# Mutating a nanobody against an archaeal 4Fe-4S binding protein

Target, the 4Fe-4S binding protein from Candidatus Aenigmatarchaeota archaeon: MPPIIVQEKCIGCGACVAVCPYQALEMDEDNIAELVIDKCKDDWSCVPVCPTEAVLKPPADFKVTKRVYTEKEIEQMGLIVKGTNAFWKEKKE

Starting nanobody, numbered sequentially along its chain: DVQLVESGGGLVQAGGSLRLSCAASGFTGSRTYMYWGRQAPGKGREWVSGIDVDYGGTAYASSVKGRFTISRDNAKNTLYLQMNNLKPEDTALYYCVKMDFDYYDYYPYPVYSMYWGQGTQVTVSS

Backbone model:
Amino acid sequence: MPPIIVQEKCIGCGACVAVCPYQALEMDEDNIAELVIDKCKDDWSCVPVCPTEAVLKPPADFKVTKRVYTEKEIEQMGLIVKGTNAFWKEKKE
Amino acid sequence: DVQLVESGGGLVQAGGSLRLSCAASGFTGSRTYMYWGRQAPGKGREWVSGIDVDYGGTAYASSVKGRFTISRDNAKNTLYLQMNNLKPEDTALYYCVKMDFDYYDYYPYPVYSMYWGQGTQVTVSS
């Protein structure tokens, strides 16, 4: 399952792009890391090298459909960010 | 006390080539990533190319892919950027950056240190 990339947190260092053995990440013209979704093999090397927590591990049942997400989009999808992980918001009974 | 010294910049005609060097000294961290950035006059900093020192993975900005090649000589502890087919828009101060990462069980993400060189000027005339 591919990572969630948070646009507002990316500082443009390129570490996540360089470490991926499948070349499943690239830097866009604005120095934001973007996912090449169909190349990702769930390696997760990109998560621990991000110094600003911009590359997140999603919940197991989340389907990543965008190359990069805004913080607003993440909130609107019902996710909460804790460290390098994204979780589903708790449901009320 | 990590020190980074860039060299190899200069004035070159469009279509020409230059090879930048970044000599690194000192040891820190358990995992290292190095990259070249550049800054043109009046513009923000732009990431150019990076290398995972420990595993050898490389990456390039789309604007330089196919023209620039990053490499490292482990014996000399030196980072290189071979720049071919240079264009006026490549004119910038080029600087190398070293990022060292340390990981701890009680912390969800790495503790990192960044070290910057002074930069070397590349000027490409039309």

All structures and binding changes here are computed predictions, not measurements.

## Step 1: Y35→I

Problem: Is the nanobody predicted to hold the target more tightly with Y35→I in CDR1?

Solution: Seemingly not; its grip loosens greatly. Y35 rests against target loop residue C13, but with the shorter, branched isoleucine, no reliable binding arrangement emerges. Y35 stays.

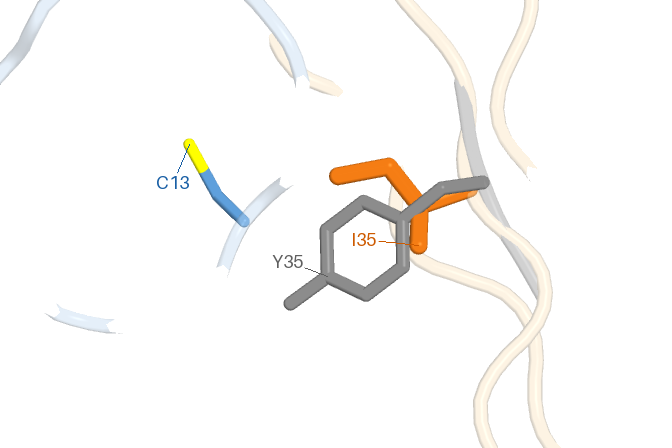
Y35→I overlaid on the earlier pose near C13, with the old side chain gray, the new one orange and the target blue. These views use one predicted model apiece and draw its polar contacts as dashes; only those that persist from model to model count as bonds in the text.

## Step 2: Y35→L

Problem: In what direction, if any, would Y35→L move predicted binding?

Solution: Sharply downward. Leucine also leaves the complex unresolved, suggesting that hydrophobicity alone cannot replace a flat ring beside target C13. Y35 stays.

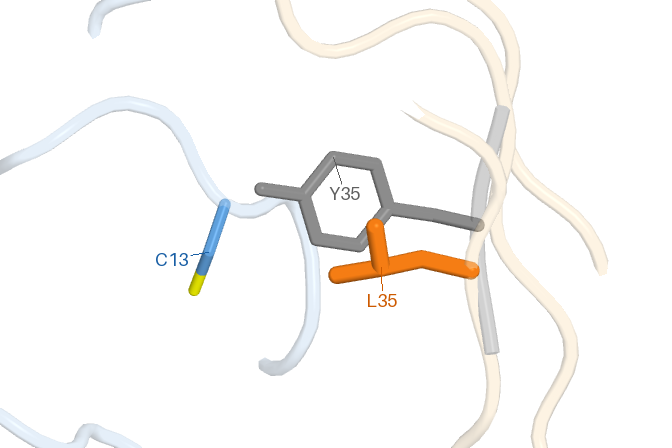
Y35→L near target C13.

## Step 3: Y109→R

Problem: Could Y109→R in CDR3 weaken the modelled interaction?

Solution: Unlikely; it should strengthen it. Tyrosine lies against target E53 and T84. Arginine keeps both contacts, adds a salt bridge to E53 and hydrogen-bonds to the target's C50 backbone. Its positive charge plausibly suits this acidic spot. R109 joins the best design so far.

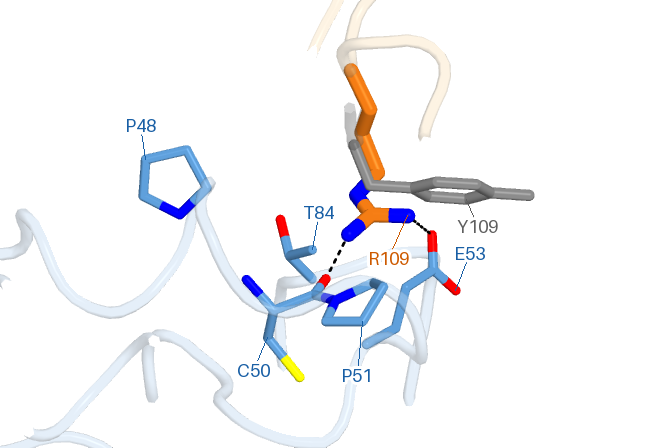
Y109→R with target C50, E53 and T84.

## Step 4: Y112→I

Problem: Does Y112→I in CDR3 tighten the predicted hold?

Solution: Seemingly not; the grip stays similar. Y112 hydrogen-bonds to the target backbone at P48 and C50 and lies along V49, C50 and P51. Isoleucine touches only P51. Elsewhere, binder M99 gains a contact while Y33 and D52 each lose one, so the contacts leave the tolerance unexplained. Y112 stays.

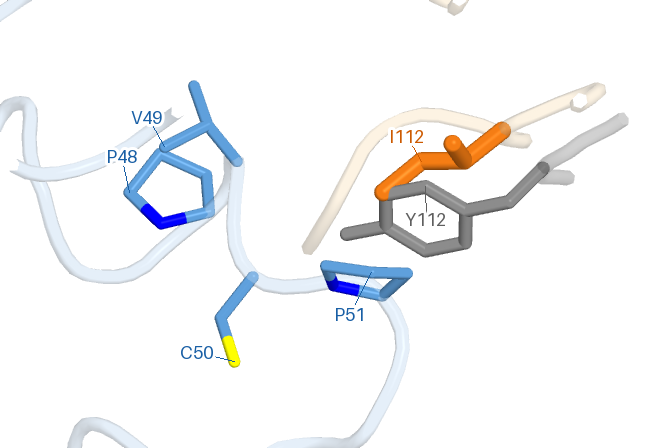
Y112→I beside target P48 through P51.

## Step 5: G57→R

Problem: Which way, if any, would G57→R in CDR2 shift predicted binding?

Solution: Upward. Glycine only grazes target A18. Arginine stretches across A18, V19 and P21, at the end of a target helix, and hydrogen-bonds to the V19 backbone. Binder W47 also gains contact with target V17. A long chain with a hydrogen-bonding tip seems to suit this helix end. R57 is carried forward.

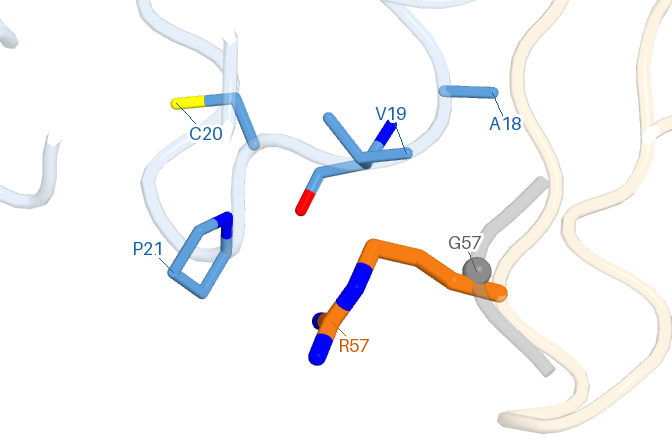
G57→R with target A18, V19 and P21.

## Step 6: R57→I

Problem: Could R57→I weaken the predicted interaction?

Solution: Yes, it likely weakens it severely, leaving no dependable model of the complex. Isoleucine cannot make arginine's side-chain hydrogen bond to target V19. Glycine manages without that bond, however, so branching near the binder's backbone may also be a problem. R57 stays.

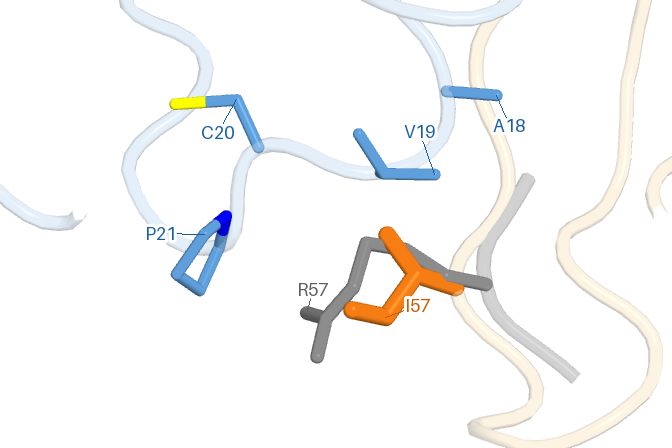
R57→I near target A18, V19 and P21.

## Step 7: D54→E

Problem: Does D54→E in CDR2 give a tighter modelled grip?

Solution: Seemingly not; it stays similar. Neither acidic residue touches the target consistently, so the extra length probably has little to act on. Nearby, binder D52 loses contact with target V19 at no evident cost. D54 stays.

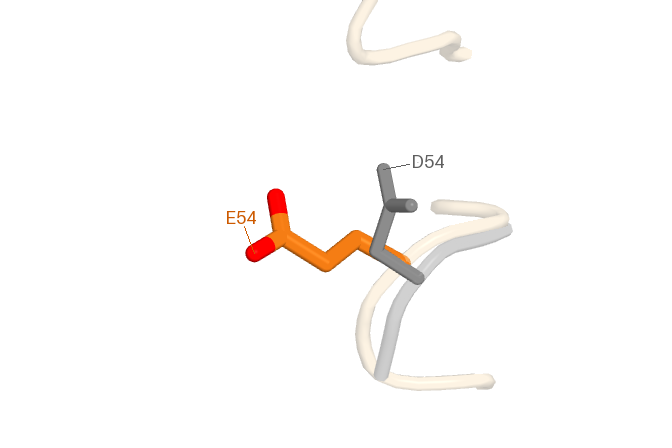
D54→E, with no target residue close enough to draw.

## Step 8: Y33→L

Problem: In what direction, if any, would Y33→L in CDR1 move computed binding?

Solution: Downward. Y33 hydrogen-bonds to the target backbone at C13, G14 and A15, where a loop enters the helix, and also touches A18. Leucine meets only A15 and V19 and has no hydroxyl to offer. New contacts from binder M99 and Y112 apparently cannot compensate. Y33 stays.

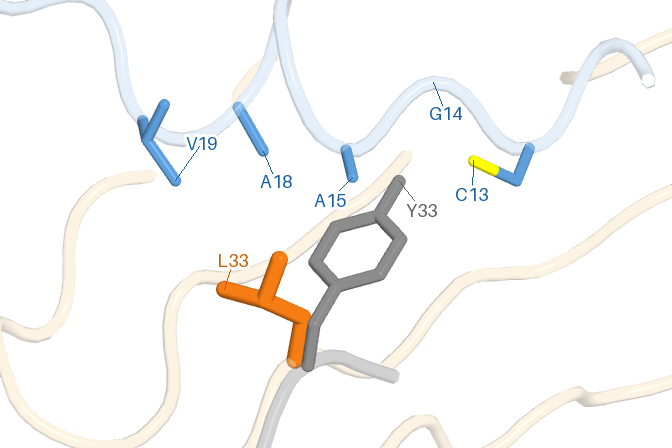
Y33→L with target C13, G14, A15, A18 and V19.

## Step 9: Y112→L

Problem: Could Y112→L weaken the modelled interaction?

Solution: Yes, it likely does. Leucine keeps the contact with target P51 but loses tyrosine's hydrogen bond to P48. Binder R109 also shifts its backbone hydrogen bond from target C50 to P51 and leaves T84. Since isoleucine is tolerated in step 4, losing the hydroxyl cannot be the whole explanation. Y112 stays.

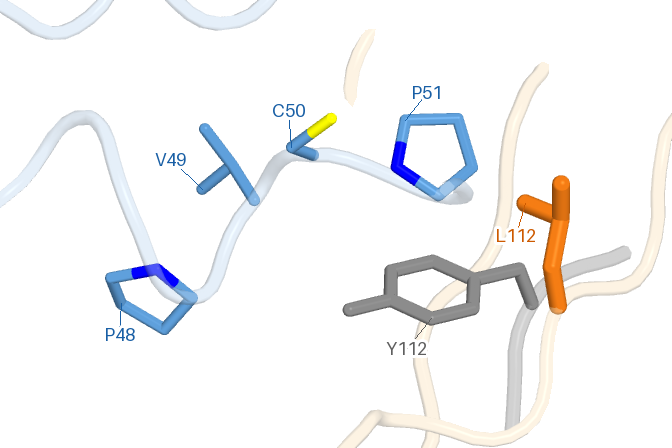
Y112→L beside target P48 through P51.

## Step 10: Y33→I

Problem: Is the Y33→I variant expected to hold on more tightly?

Solution: Seemingly not; its grip loosens greatly. Like leucine, isoleucine touches target A15 and V19 without tyrosine's hydrogen bonds. Binder R109 also loses its bond to target C50, which may contribute to the steeper decline. Y33 stays.

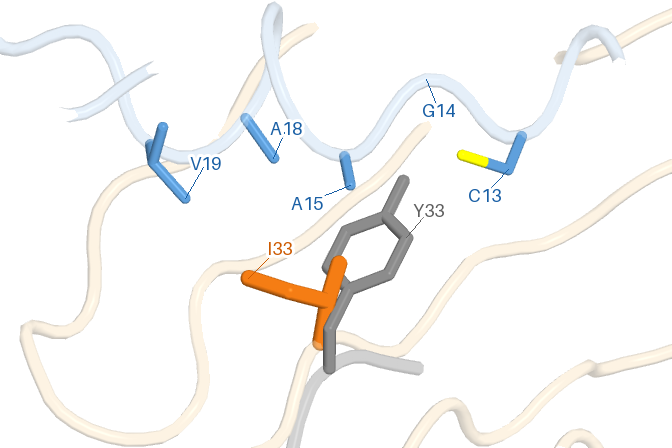
Y33→I with target C13, G14, A15, A18 and V19.

## Step 11: Y33→W

Problem: Which way, if any, would Y33→W move predicted binding?

Solution: Far downward, with no trustworthy placement on the target. Tryptophan is aromatic but bulkier and lacks the hydroxyl. Together with the leucine and isoleucine results, this suggests that the target's C13–A15 backbone favors tyrosine's particular shape and polar tip. Y33 stays.

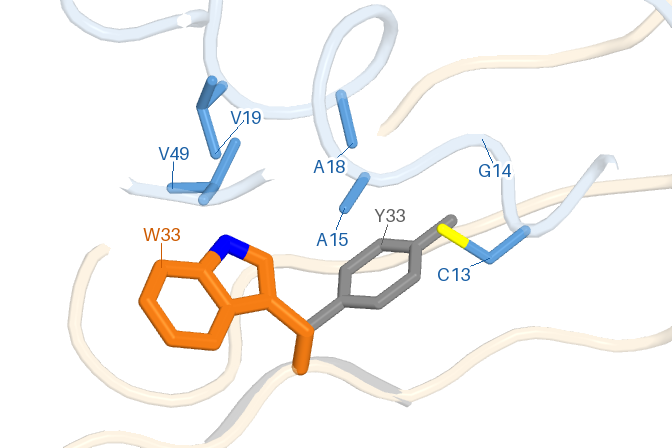
Y33→W overlaid on the earlier pose near target C13 through A15.

## Step 12: A59→S

Problem: Could A59→S in CDR2 weaken the computed interaction?

Solution: Yes, it likely does. Both residues sit against target V17 and A18, so the contacts alone do not explain the drop. Serine may pay a price for placing a hydroxyl against nonpolar side chains. A59 stays.

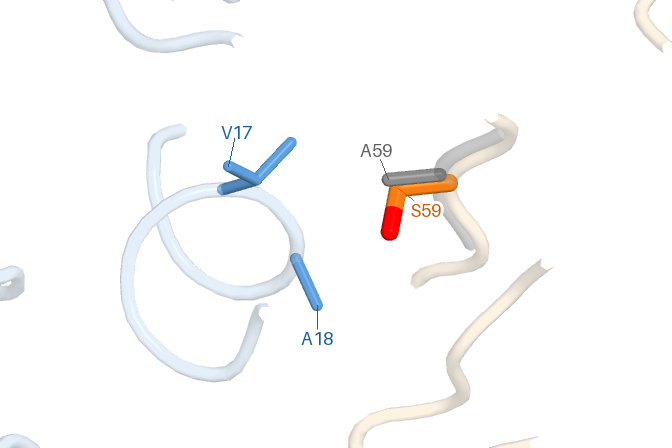
A59→S with target V17 and A18.

## Step 13: G50→S

Problem: Does G50→S in CDR2 tighten the predicted hold?

Solution: Seemingly not; the grip loosens greatly, and no convincing complex forms. G50 only brushes target A18. There may be no room for a side chain here, or the binder may need glycine's backbone flexibility. G50 stays.

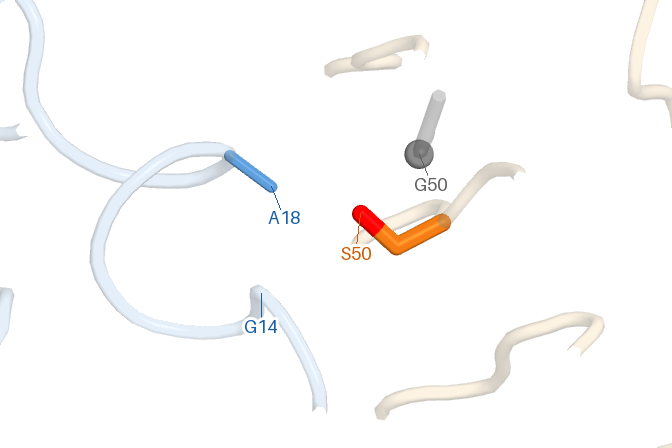
G50→S near target G14 and A18.

## Step 14: D52→Y

Problem: In what direction, if any, would D52→Y in CDR2 move modelled binding?

Solution: Upward. Aspartate touches only target V19. Tyrosine covers A15, A18 and V19 and hydrogen-bonds to the A15 backbone, although binder Y33 stops packing against target C13. The ring probably suits this nonpolar helix face better than a short, charged group. Y52 joins R57 and R109 in the best design so far.

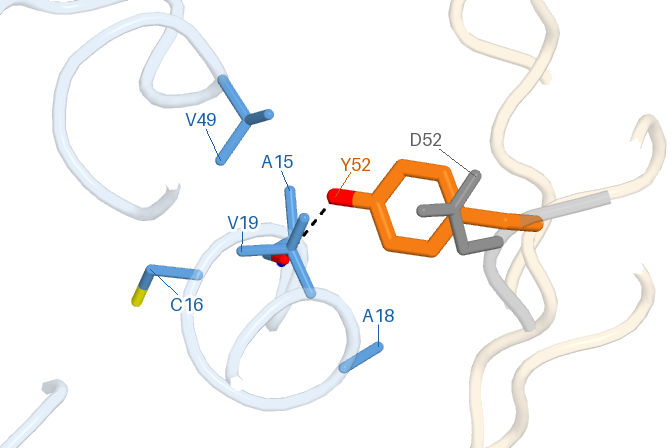
D52→Y with target A15, A18 and V19.

## Step 15: Y35→H

Problem: Could Y35→H weaken the predicted interaction?

Solution: Yes, it likely does. Histidine keeps the contact with target C13 and adds a hydrogen bond to its backbone, while binder M99 and M114 gain contacts, so the contacts do not account for the loss. The milder decline than with isoleucine or leucine hints that a ring helps, with tyrosine's fitting best. Y35 stays.

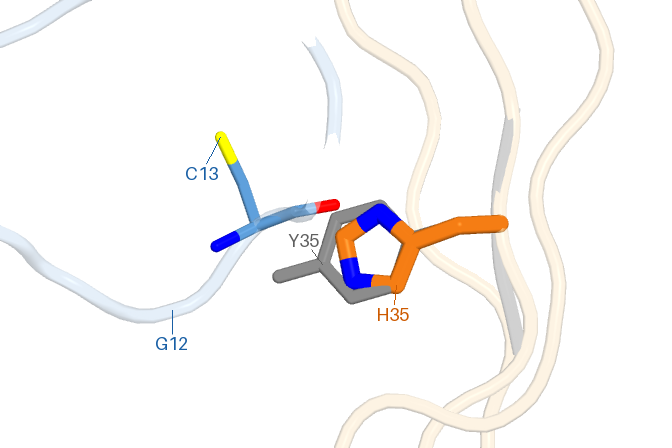
Y35→H with target G12 and C13.

## Step 16: Y112→L

Problem: With Y52 present, does Y112→L give a tighter predicted grip?

Solution: Seemingly not; it loosens. Leucine again touches only target P51, giving up V49, C50 and the hydrogen bond to P48. Added contacts from binder M99 and M114 apparently fall short. Why isoleucine fares better remains unclear. Y112 stays.

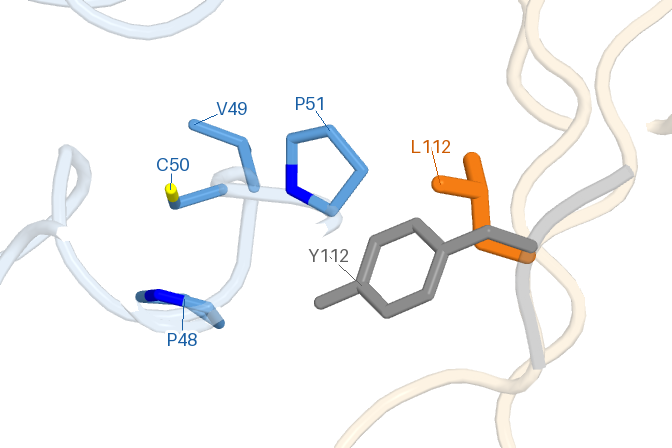
Y112→L beside target P48 through P51.

## Step 17: Y52→N

Problem: Which way, if any, would Y52→N shift expected binding?

Solution: Steeply downward, with no settled binding arrangement. Asparagine is probably too short and polar to cover target A15, A18 and V19 as tyrosine does. Yet the similarly sized aspartate supports a complex, so size does not explain the severity. Y52 stays.

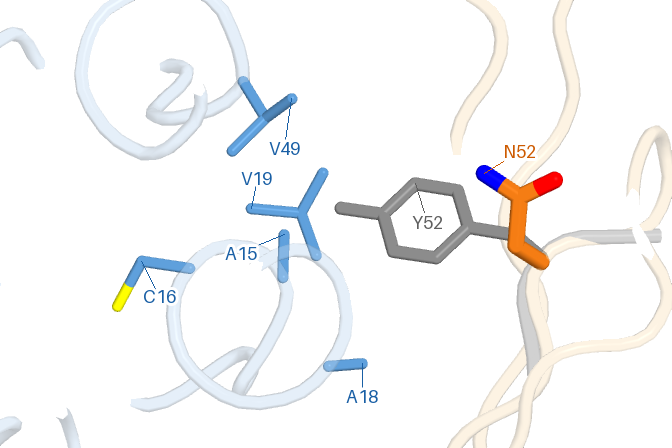
Y52→N overlaid on the earlier pose near target A15, A18 and V19.

## The design with D52→Y + G57→R + Y109→R

The best design overall has a confidently modelled interface and is predicted to bind far better than the starting nanobody.

Final sequence: DVQLVESGGGLVQAGGSLRLSCAASGFTGSRTYMYWGRQAPGKGREWVSGIYVDYGRTAYASSVKGRFTISRDNAKNTLYLQMNNLKPEDTALYYCVKMDFDYYDYYPRPVYSMYWGQGTQVTVSS

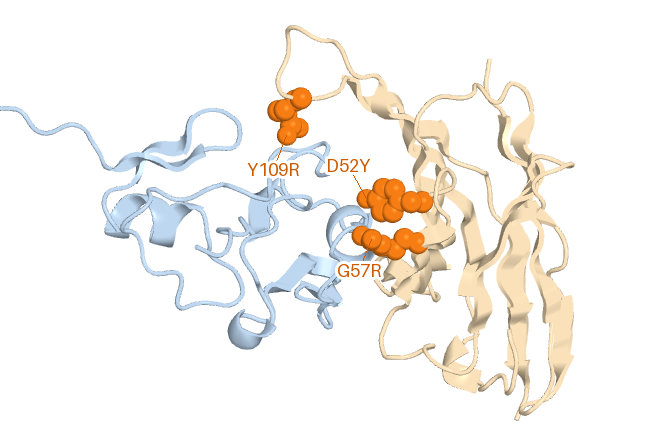
The final complex, with the target pale blue, the binder pale orange and the mutated side chains as orange spheres.

## What this target wants

Along the target's C13–P21 stretch, the predictions favor side chains that both cover nonpolar surface and hydrogen-bond to backbone: binder Y33 at C13–A15, Y52 on the helix face and R57 at the helix end. They also favor Y35 against target C13, a small nonpolar residue at binder position 59 and glycine at 50. Framework W47 contacts this stretch too, but is untested.

At the target's P48–E53 loop, the predictions favor arginine at binder position 109, paired with target E53, and tyrosine at 112, where isoleucine appears tolerable. Binder position 54 accepts either acidic residue.

The predictions argue against replacing Y33 or Y35, and against asparagine at binder position 52, isoleucine at 57, serine at 50 or 59, and leucine at 112.